The target is alkylmercury lyase from Micrococcaceae.

Target sequence: MDFELRTIPGCPNSGPALKLFREALAAEGKDAEPLAVREVTSETEAKELRFHGSPSFIAEGRDLFPAESAPALSCRLYRTGNGLAGLPSPESLRGALHGLDSHE

Starting nanobody, numbered sequentially along its chain: EVQLQESGGGLVQAGGSLRLSCAASGSSISDYIAGWYRQAPGKQREVVAVIINARHTYYVDSVKGRFTISRDNAKNTVYLQMNSLKPEDTAVYYCNVVPPGDSDKHEWGKGTLVTVSS

The predicted pose of the binder on its target:
Amino acid sequence: MDFELRTIPGCPNSGPALKLFREALAAEGKDAEPLAVREVTSETEAKELRFHGSPSFIAEGRDLFPAESAPALSCRLYRTGNGLAGLPSPESLRGALHGLDSHE
Amino acid sequence: EVQLQESGGGLVQAGGSLRLSCAASGSSISDYIAGWYRQAPGKQREVVAVIINARHTYYVDSVKGRFTISRDNAKNTVYLQMNSLKPEDTAVYYCNVVPPGDSDKHEWGKGTLVTVSS
């Protein structure tokens, strides 16, 4: 299963997002060795990837937190229980990863 | 370790303007995500505006075009310029910051009351 973190320069959570993704994968018993980091460098690339901002957490080419916003070369906000933040909660990311193994 | 102090609230007539300030102490918030939230009586606290950096801001639809969030990292301070105020903007306004690498460690100010009279 392929995992990818998509980022842009100038957003403060890119490094912390990588740590978060690796920890969540380990917690869900998934192999983090294939996890790649992709720097999105143009509006054209953002459109092609349907990139909703940095950081984005990708599994099998799909955003683990689907969004209806237009693709944008920008920093991303995630809704959490305490307000908007630059990262999802560890629980939300684990939940999204757990859903990949859904019996559906 | 970060302590937040809001100021600039008060009573203003509809159509008026106020500028809220949130001064941070204890640590620099220059790389924090900062925001303003508000709570009207009997309602849940809601996001008003969030700033990640000068190019990346968020506003709730009801304030777009009227409110501007900004920051001055040299003064360790976050601002909310509120123009064209309406009675429905009446609320206690809270400053909030969250450090990089964290989604749960929001620090809150004590709030400043804004009352908009018709």

All structures and binding outcomes described here are computational predictions, and none has been measured.

What happens when the binder takes the change I52P in CDR2? Predicted binding stays about the same, so the starting design remains the template, the design on which each new variant is built. I52 lies against target P12, C75 and L77, and proline keeps C75 and L77. Elsewhere, binder S103 gains a hydrogen bond to the backbone of target S89, while binder V98 leaves target A85. The full reach of isoleucine seems dispensable here.

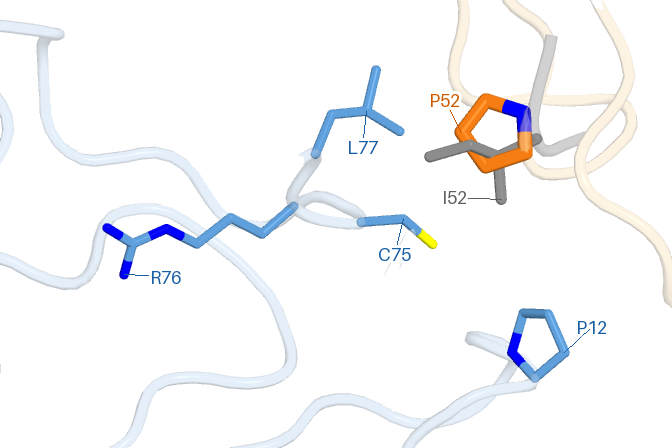
I52P near target P12, C75, R76 and L77, with the old side chain in gray, the new one in orange and target residues in blue. Only one of the repeated predictions is pictured each time, with dashes for its possible hydrogen bonds; a bond that most other predictions lack is treated as absent in the text.

How does the binder fare with I33L in CDR1 and I52G in CDR2? The pair is expected to make little difference and is not kept. Leucine meets target L77 and A85 just as isoleucine does, while glycine, with no side chain, gives up the contacts of position 52. Binder H56 trades target S74 for L77, which may partly compensate, and binder V98 again loses target A85.

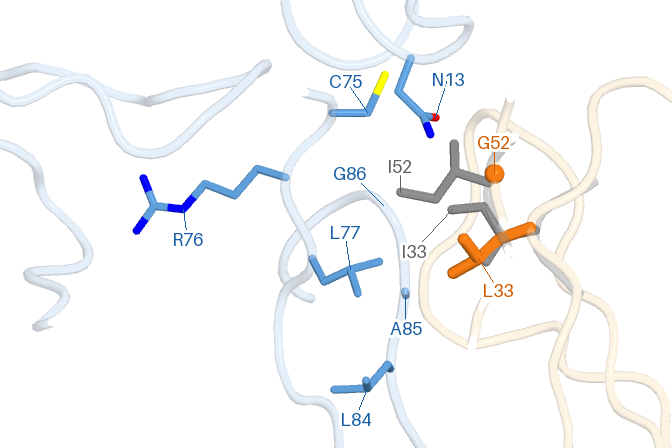
I33L and I52G, with target residues including C75, L77, L84 and A85.

What does G101M do in the binder's CDR3? It is expected neither to help nor to hurt, so glycine stays. The glycine backbone hydrogen-bonds to target N13, whereas methionine instead rests its long side chain against target P16 and K19. Binder H106 gains a hydrogen bond to target T80, and binder D104 loses its backbone bond to target N82. Gains and losses may simply cancel.

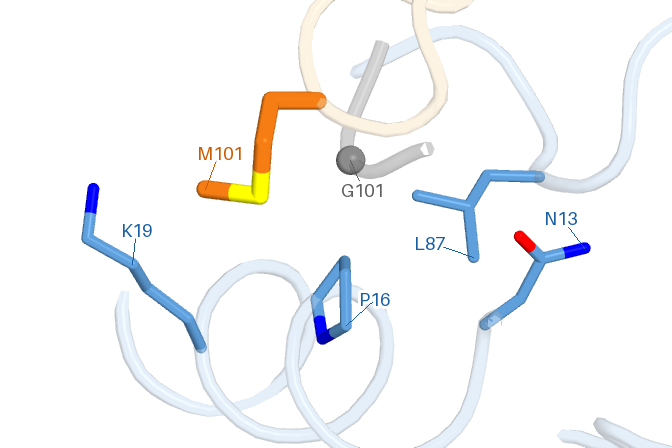
G101M beside target N13, P16, K19 and L87.

What if the binder receives both Y58K in CDR2 and V98K in CDR3? This is expected to hurt badly, and the template stands. In the template, Y58 covers target L77 and L84, and V98 touches target A85. The variant cannot be placed reliably on the target, so its contacts are unknown. Charged lysines plausibly suit these nonpolar partners poorly, though neither change can be blamed alone.

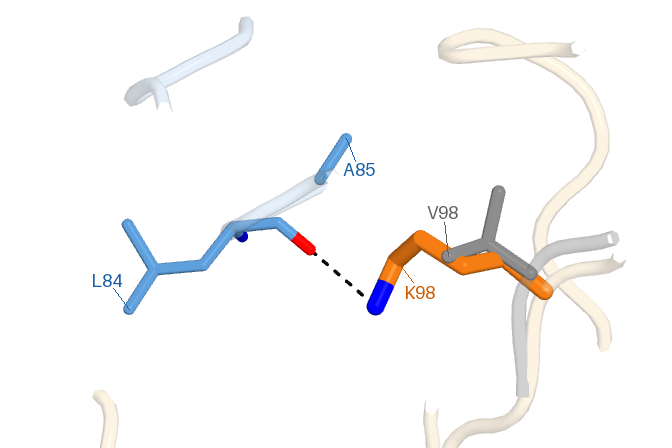
V98K beside target L84 and A85.

How does an aromatic ring do in CDR3, with G101F? The predicted effect is negligible, and the change is dropped. Phenylalanine leans on target P16 in place of the glycine's backbone bond to target N13. The backbone bonds from binder S103 to target T80 and from binder D104 to target N82 also disappear, so new nonpolar contact may be offsetting lost polar contact.

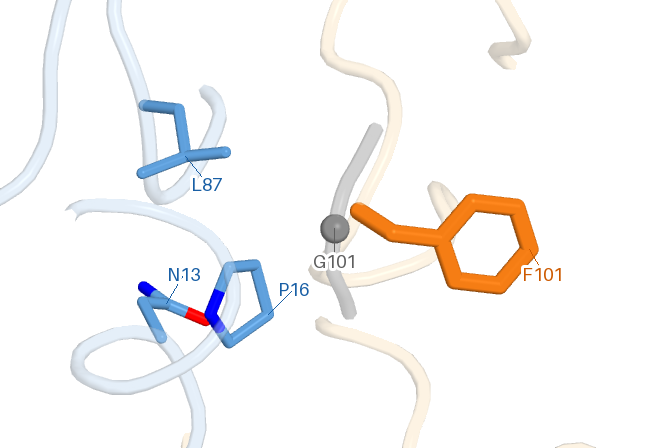
G101F beside target N13, P16 and L87.

What comes of shortening a CDR2 side chain with N53S? Binding is expected to hold steady, and the template keeps asparagine. N53 hydrogen-bonds to the backbone of target G10, while serine finds no lasting partner. That bond apparently contributes little, perhaps because water can satisfy the same groups.

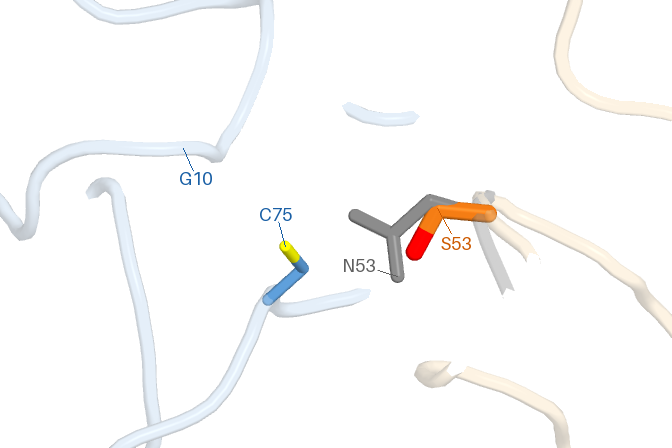
N53S beside target G10 and C75.

What about S28N in the binder's CDR1 together with V98I in CDR3? The pair is expected to help, and this variant becomes the template. Position 28 has no stable contact with the target before or after. V98 sits against target A85, while the larger isoleucine only grazes L84 and A85, and binder S103 loses its bond to the backbone of target P88. These contacts do not explain the gain, and neither change can be credited separately.

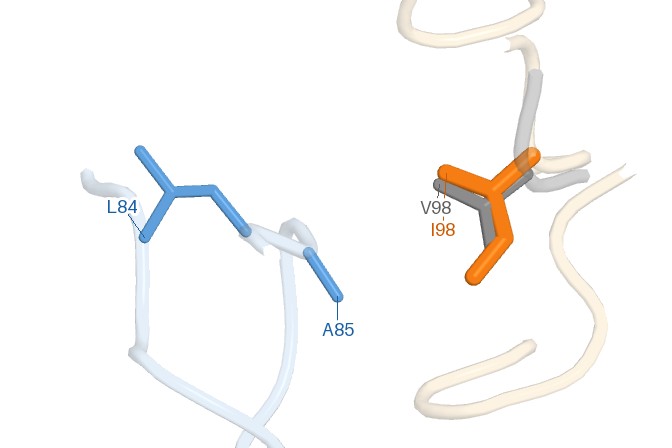
V98I beside target L84 and A85.

How does this template respond to I33L in CDR1 with A54P in CDR2? No real shift in binding is predicted, and neither change is carried forward. I33 now touches only target L77, and leucine adds A85, but binder H106 loses its hydrogen bond to the backbone of target L84. Position 54 makes no persistent contact as either alanine or proline.

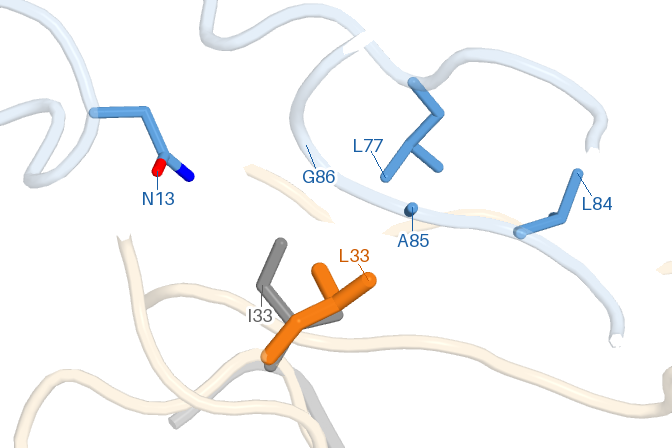
I33L among target N13, L77, L84, A85 and G86.

What follows from exchanging a CDR2 ring for a branched side chain, with Y58I? It is expected to hurt, so tyrosine stays. Y58 spans target L77 and L84, whereas isoleucine reaches only L77. Binder I98 gains contact with target A85, but that does not make up the difference. Being hydrophobic seems insufficient at position 58, where the ring's breadth probably matters.

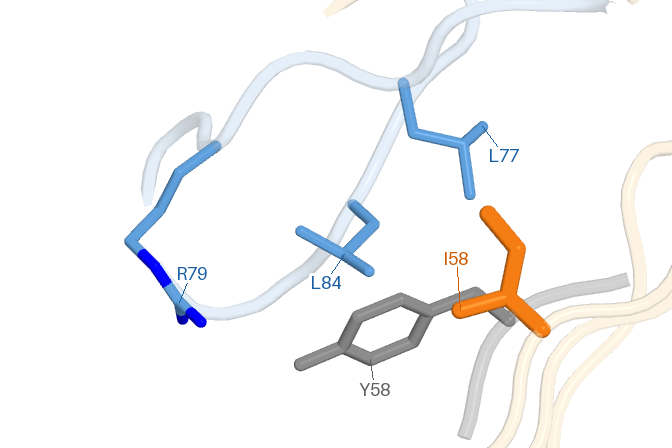
Y58I beside target L77, R79 and L84.

What does the CDR1 change I33L do by itself? Its expected effect is neutral, leaving the template as it is. Leucine again keeps target L77 and adds A85, and binder H106 again loses its bond to the backbone of target L84. That exchange therefore does not need A54P, and either isomer appears to fit this nonpolar spot.

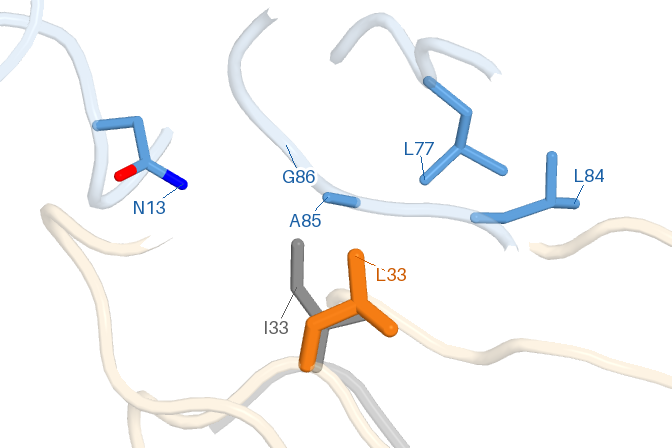
I33L with target N13, L77, L84, A85 and G86.

And H106F, toward the end of the binder's CDR3? Predicted binding is about level with the template, which keeps histidine. H106 lies along target N82 and G83 and hydrogen-bonds to the L84 backbone. Phenylalanine cannot make that bond, but its ring covers target N82, G83, L84 and A85. Binder S103 also loses its backbone bond to target T80, so wider coverage seems to balance weaker hydrogen bonding.

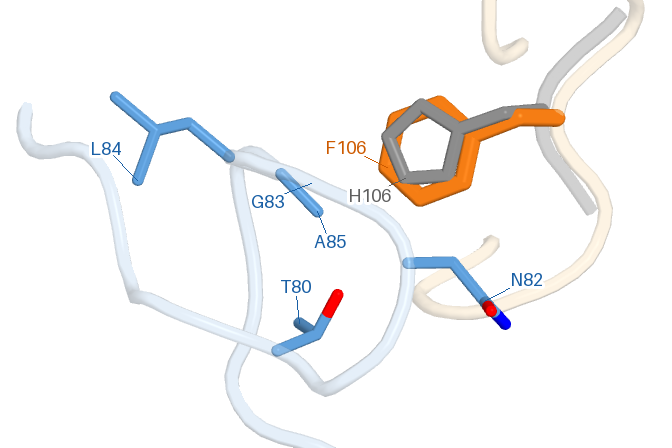
H106F beside target T80, N82, G83, L84 and A85.

What does a polar side chain bring to CDR3, with G101N? It is expected to leave binding much as it is, and it is not adopted. Asparagine contacts target P16, and the glycine's backbone bond to target N13 goes. Binder P100 now meets N13, and binder I98 meets target A85. Methionine, phenylalanine and asparagine all reach target P16 without a predicted benefit.

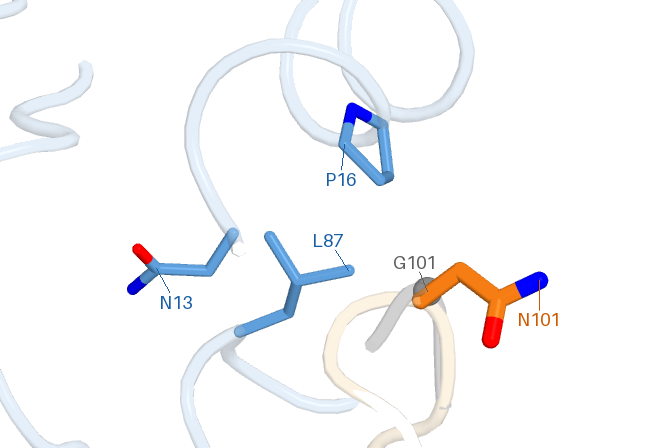
G101N beside target N13, P16 and L87.

How does N53T in CDR2 turn out? This change is expected to help, and it joins the template. The asparagine's hydrogen bond to the backbone of target G10 gives way to a light brush against G10 and P12. Serine also loses that bond, with no gain, so its removal is unlikely to be the reason. Threonine's extra methyl group may suit the nearby proline or steady the binder's loop, but such faint contacts cannot settle it.

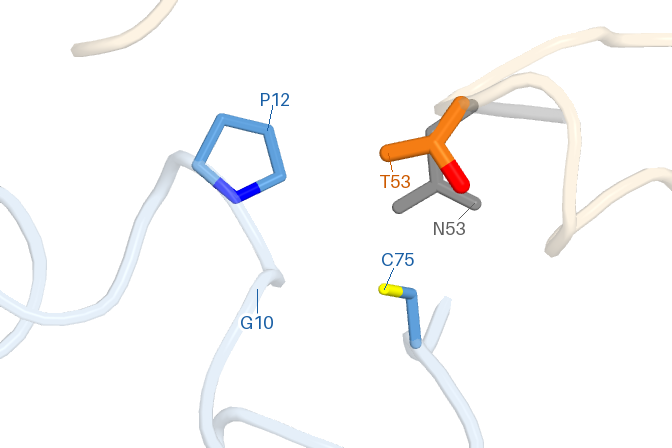
N53T beside target G10, P12 and C75.

What is the effect of V50P, at the start of the binder's CDR2? It is expected to hurt severely, and valine is retained. Proline still touches target L77 and L84, as valine does. However, binder H56 loses its bond to the backbone of target C75, and binder Y58 loses target L84, even as binder I33 and I98 pick up target A85. Proline restricts the backbone and lacks an amide hydrogen, so it may distort the strand that positions CDR2.

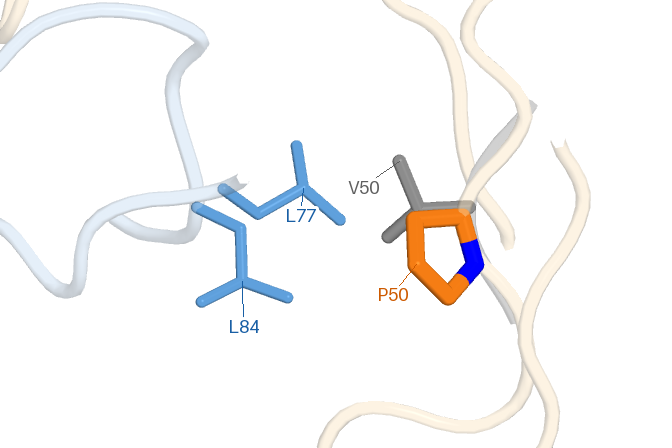
V50P beside target L77 and L84.

What if CDR2 takes I52E along with T53N? Together they are expected to hurt, so the template is unchanged. Glutamate keeps target L77 but loses the isoleucine's contacts with P12 and C75, while asparagine regains its bond to the target G10 backbone. Binder H56 and H106 lose their bonds to the backbones of target C75 and L84, respectively, though binder I33 gains target A85. A charge on this nonpolar patch may be costly, but undoing N53T could itself account for the decline.

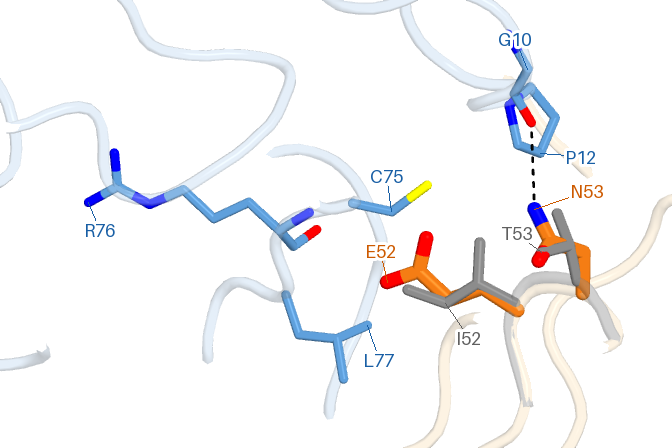
I52E and T53N near target G10, P12, C75, R76 and L77.

How does the binder's CDR3 take D104P? The change is expected to hurt a great deal and is discarded. The D104 backbone hydrogen-bonds to target N82, while proline holds no stable contact. Binder S103 and H106 also lose their bonds to target T80 and L84, respectively. A new salt bridge from binder D102 to target K19 and contact between binder I98 and target A85 do not compensate. Proline probably forces the loop into a less suitable shape.

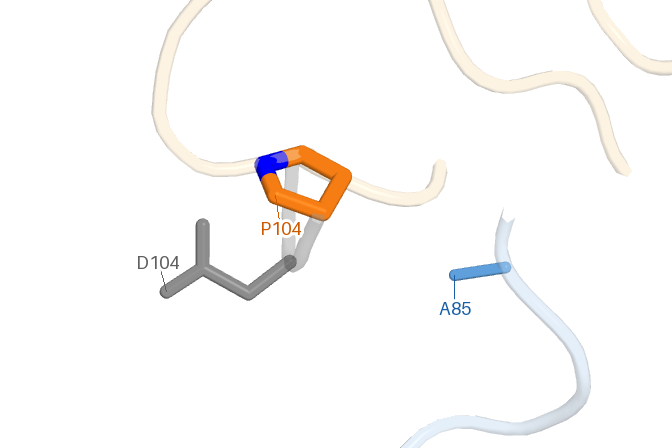
D104P near target A85, with the old binder laid onto the new pose.

What do N28T in CDR1 and A54P in CDR2 do together? Little change in binding is expected, and both are set aside. Neither binder position engages the target steadily before or after, which may be why even a proline is tolerated at 54.

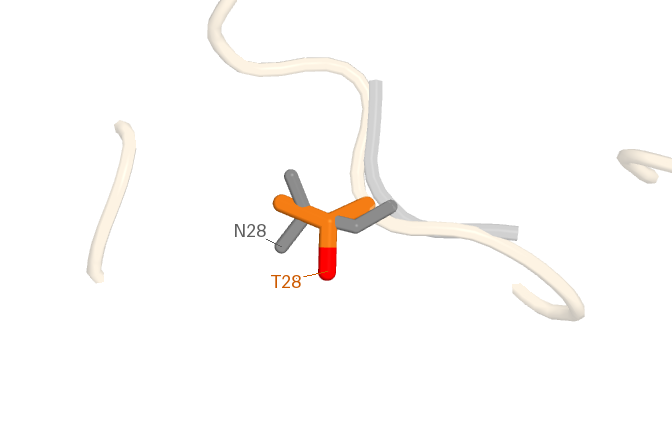
N28T, with no target residue close enough to be drawn.

What does H106F do in CDR3 now that the template carries T53? Here it is expected to help, and it is kept. Histidine touches target N82 and G83 and bonds to the N82 and L84 backbones, while phenylalanine spreads across N82, G83, L84 and A85. Binder I98 gains target A85 and binder P100 gains target N13, as the backbone bonds from binder G101, S103 and D104 to target N13, T80 and N82 vanish. The loop seems to exchange hydrogen bonds for closer nonpolar fit. The same change is neutral before N53T, so its value appears to depend on context, although the contacts do not show why.

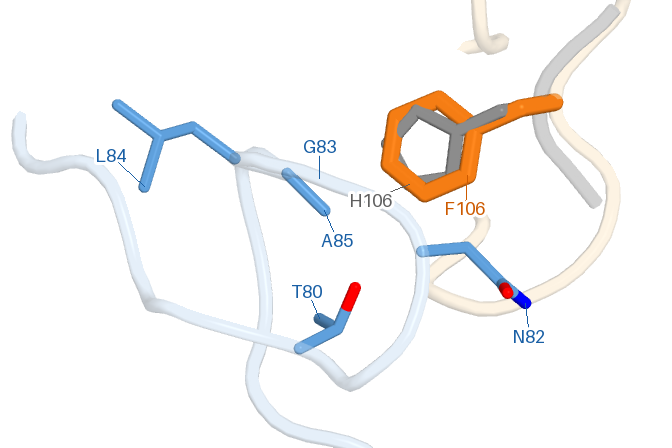
H106F with target T80, N82, G83, L84 and A85.

How does Y58I in CDR2 fare with T53 and F106 in place? It is again expected to hurt, and tyrosine remains. Isoleucine keeps target L77 and loses L84, this time with no other contact changing. That strengthens the inference that position 58 needs to bridge both leucines.

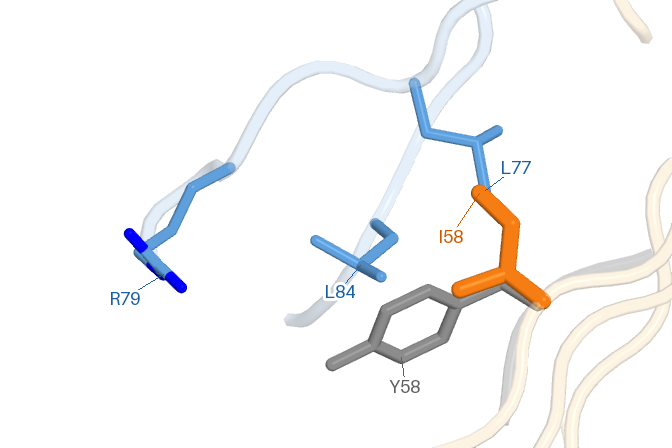
Y58I with target L77, R79 and L84.

The best design overall carries S28N, V98I, N53T and H106F. It is predicted to bind far better than the starting nanobody, and its interface is modelled with confidence.

Final sequence: EVQLQESGGGLVQAGGSLRLSCAASGSNISDYIAGWYRQAPGKQREVVAVIITARHTYYVDSVKGRFTISRDNAKNTVYLQMNSLKPEDTAVYYCNVIPPGDSDKFEWGKGTLVTVSS

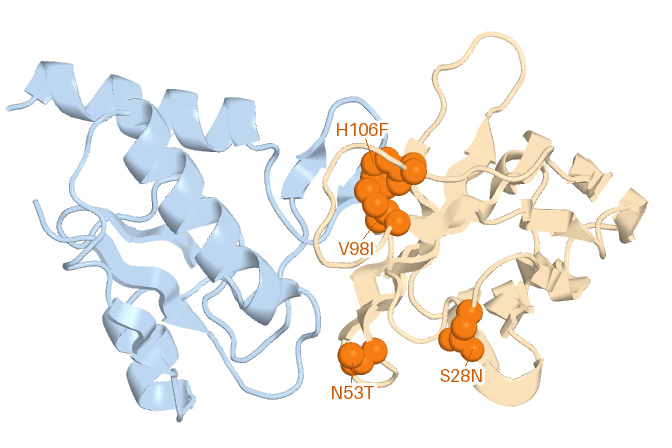
The whole final complex, with the target in pale blue, the binder in pale orange and the side chains that differ from the start as orange spheres.

The predictions favor a binder that covers target L77 and L84 with nonpolar side chains. Binder V50 and the broad ring of Y58 touch both, I33 and I52 meet L77, and framework V47 meets L84. Leucine serves about as well at binder position 33, and position 52 tolerates smaller residues. Around this core, binder Y37 and H56 hydrogen-bond to the backbones of target L84 and C75, though no variant tests either residue directly.

At the edges, the predictions favor threonine at binder position 53 and, alongside it, phenylalanine at 106 lying across target N82 through A85. Isoleucine at 98, next to target A85, is favored too, but its benefit is seen only together with N28. Binder P100 and S103 add contacts with target loops, while the larger side chains tried at 101 bring no expected gain.

The predictions argue against proline at binder positions 50 and 104, and against shrinking Y58 to isoleucine. They also suggest keeping charge away from positions 52, 58 and 98, with less certainty, since each of those charged residues arrives with a second change.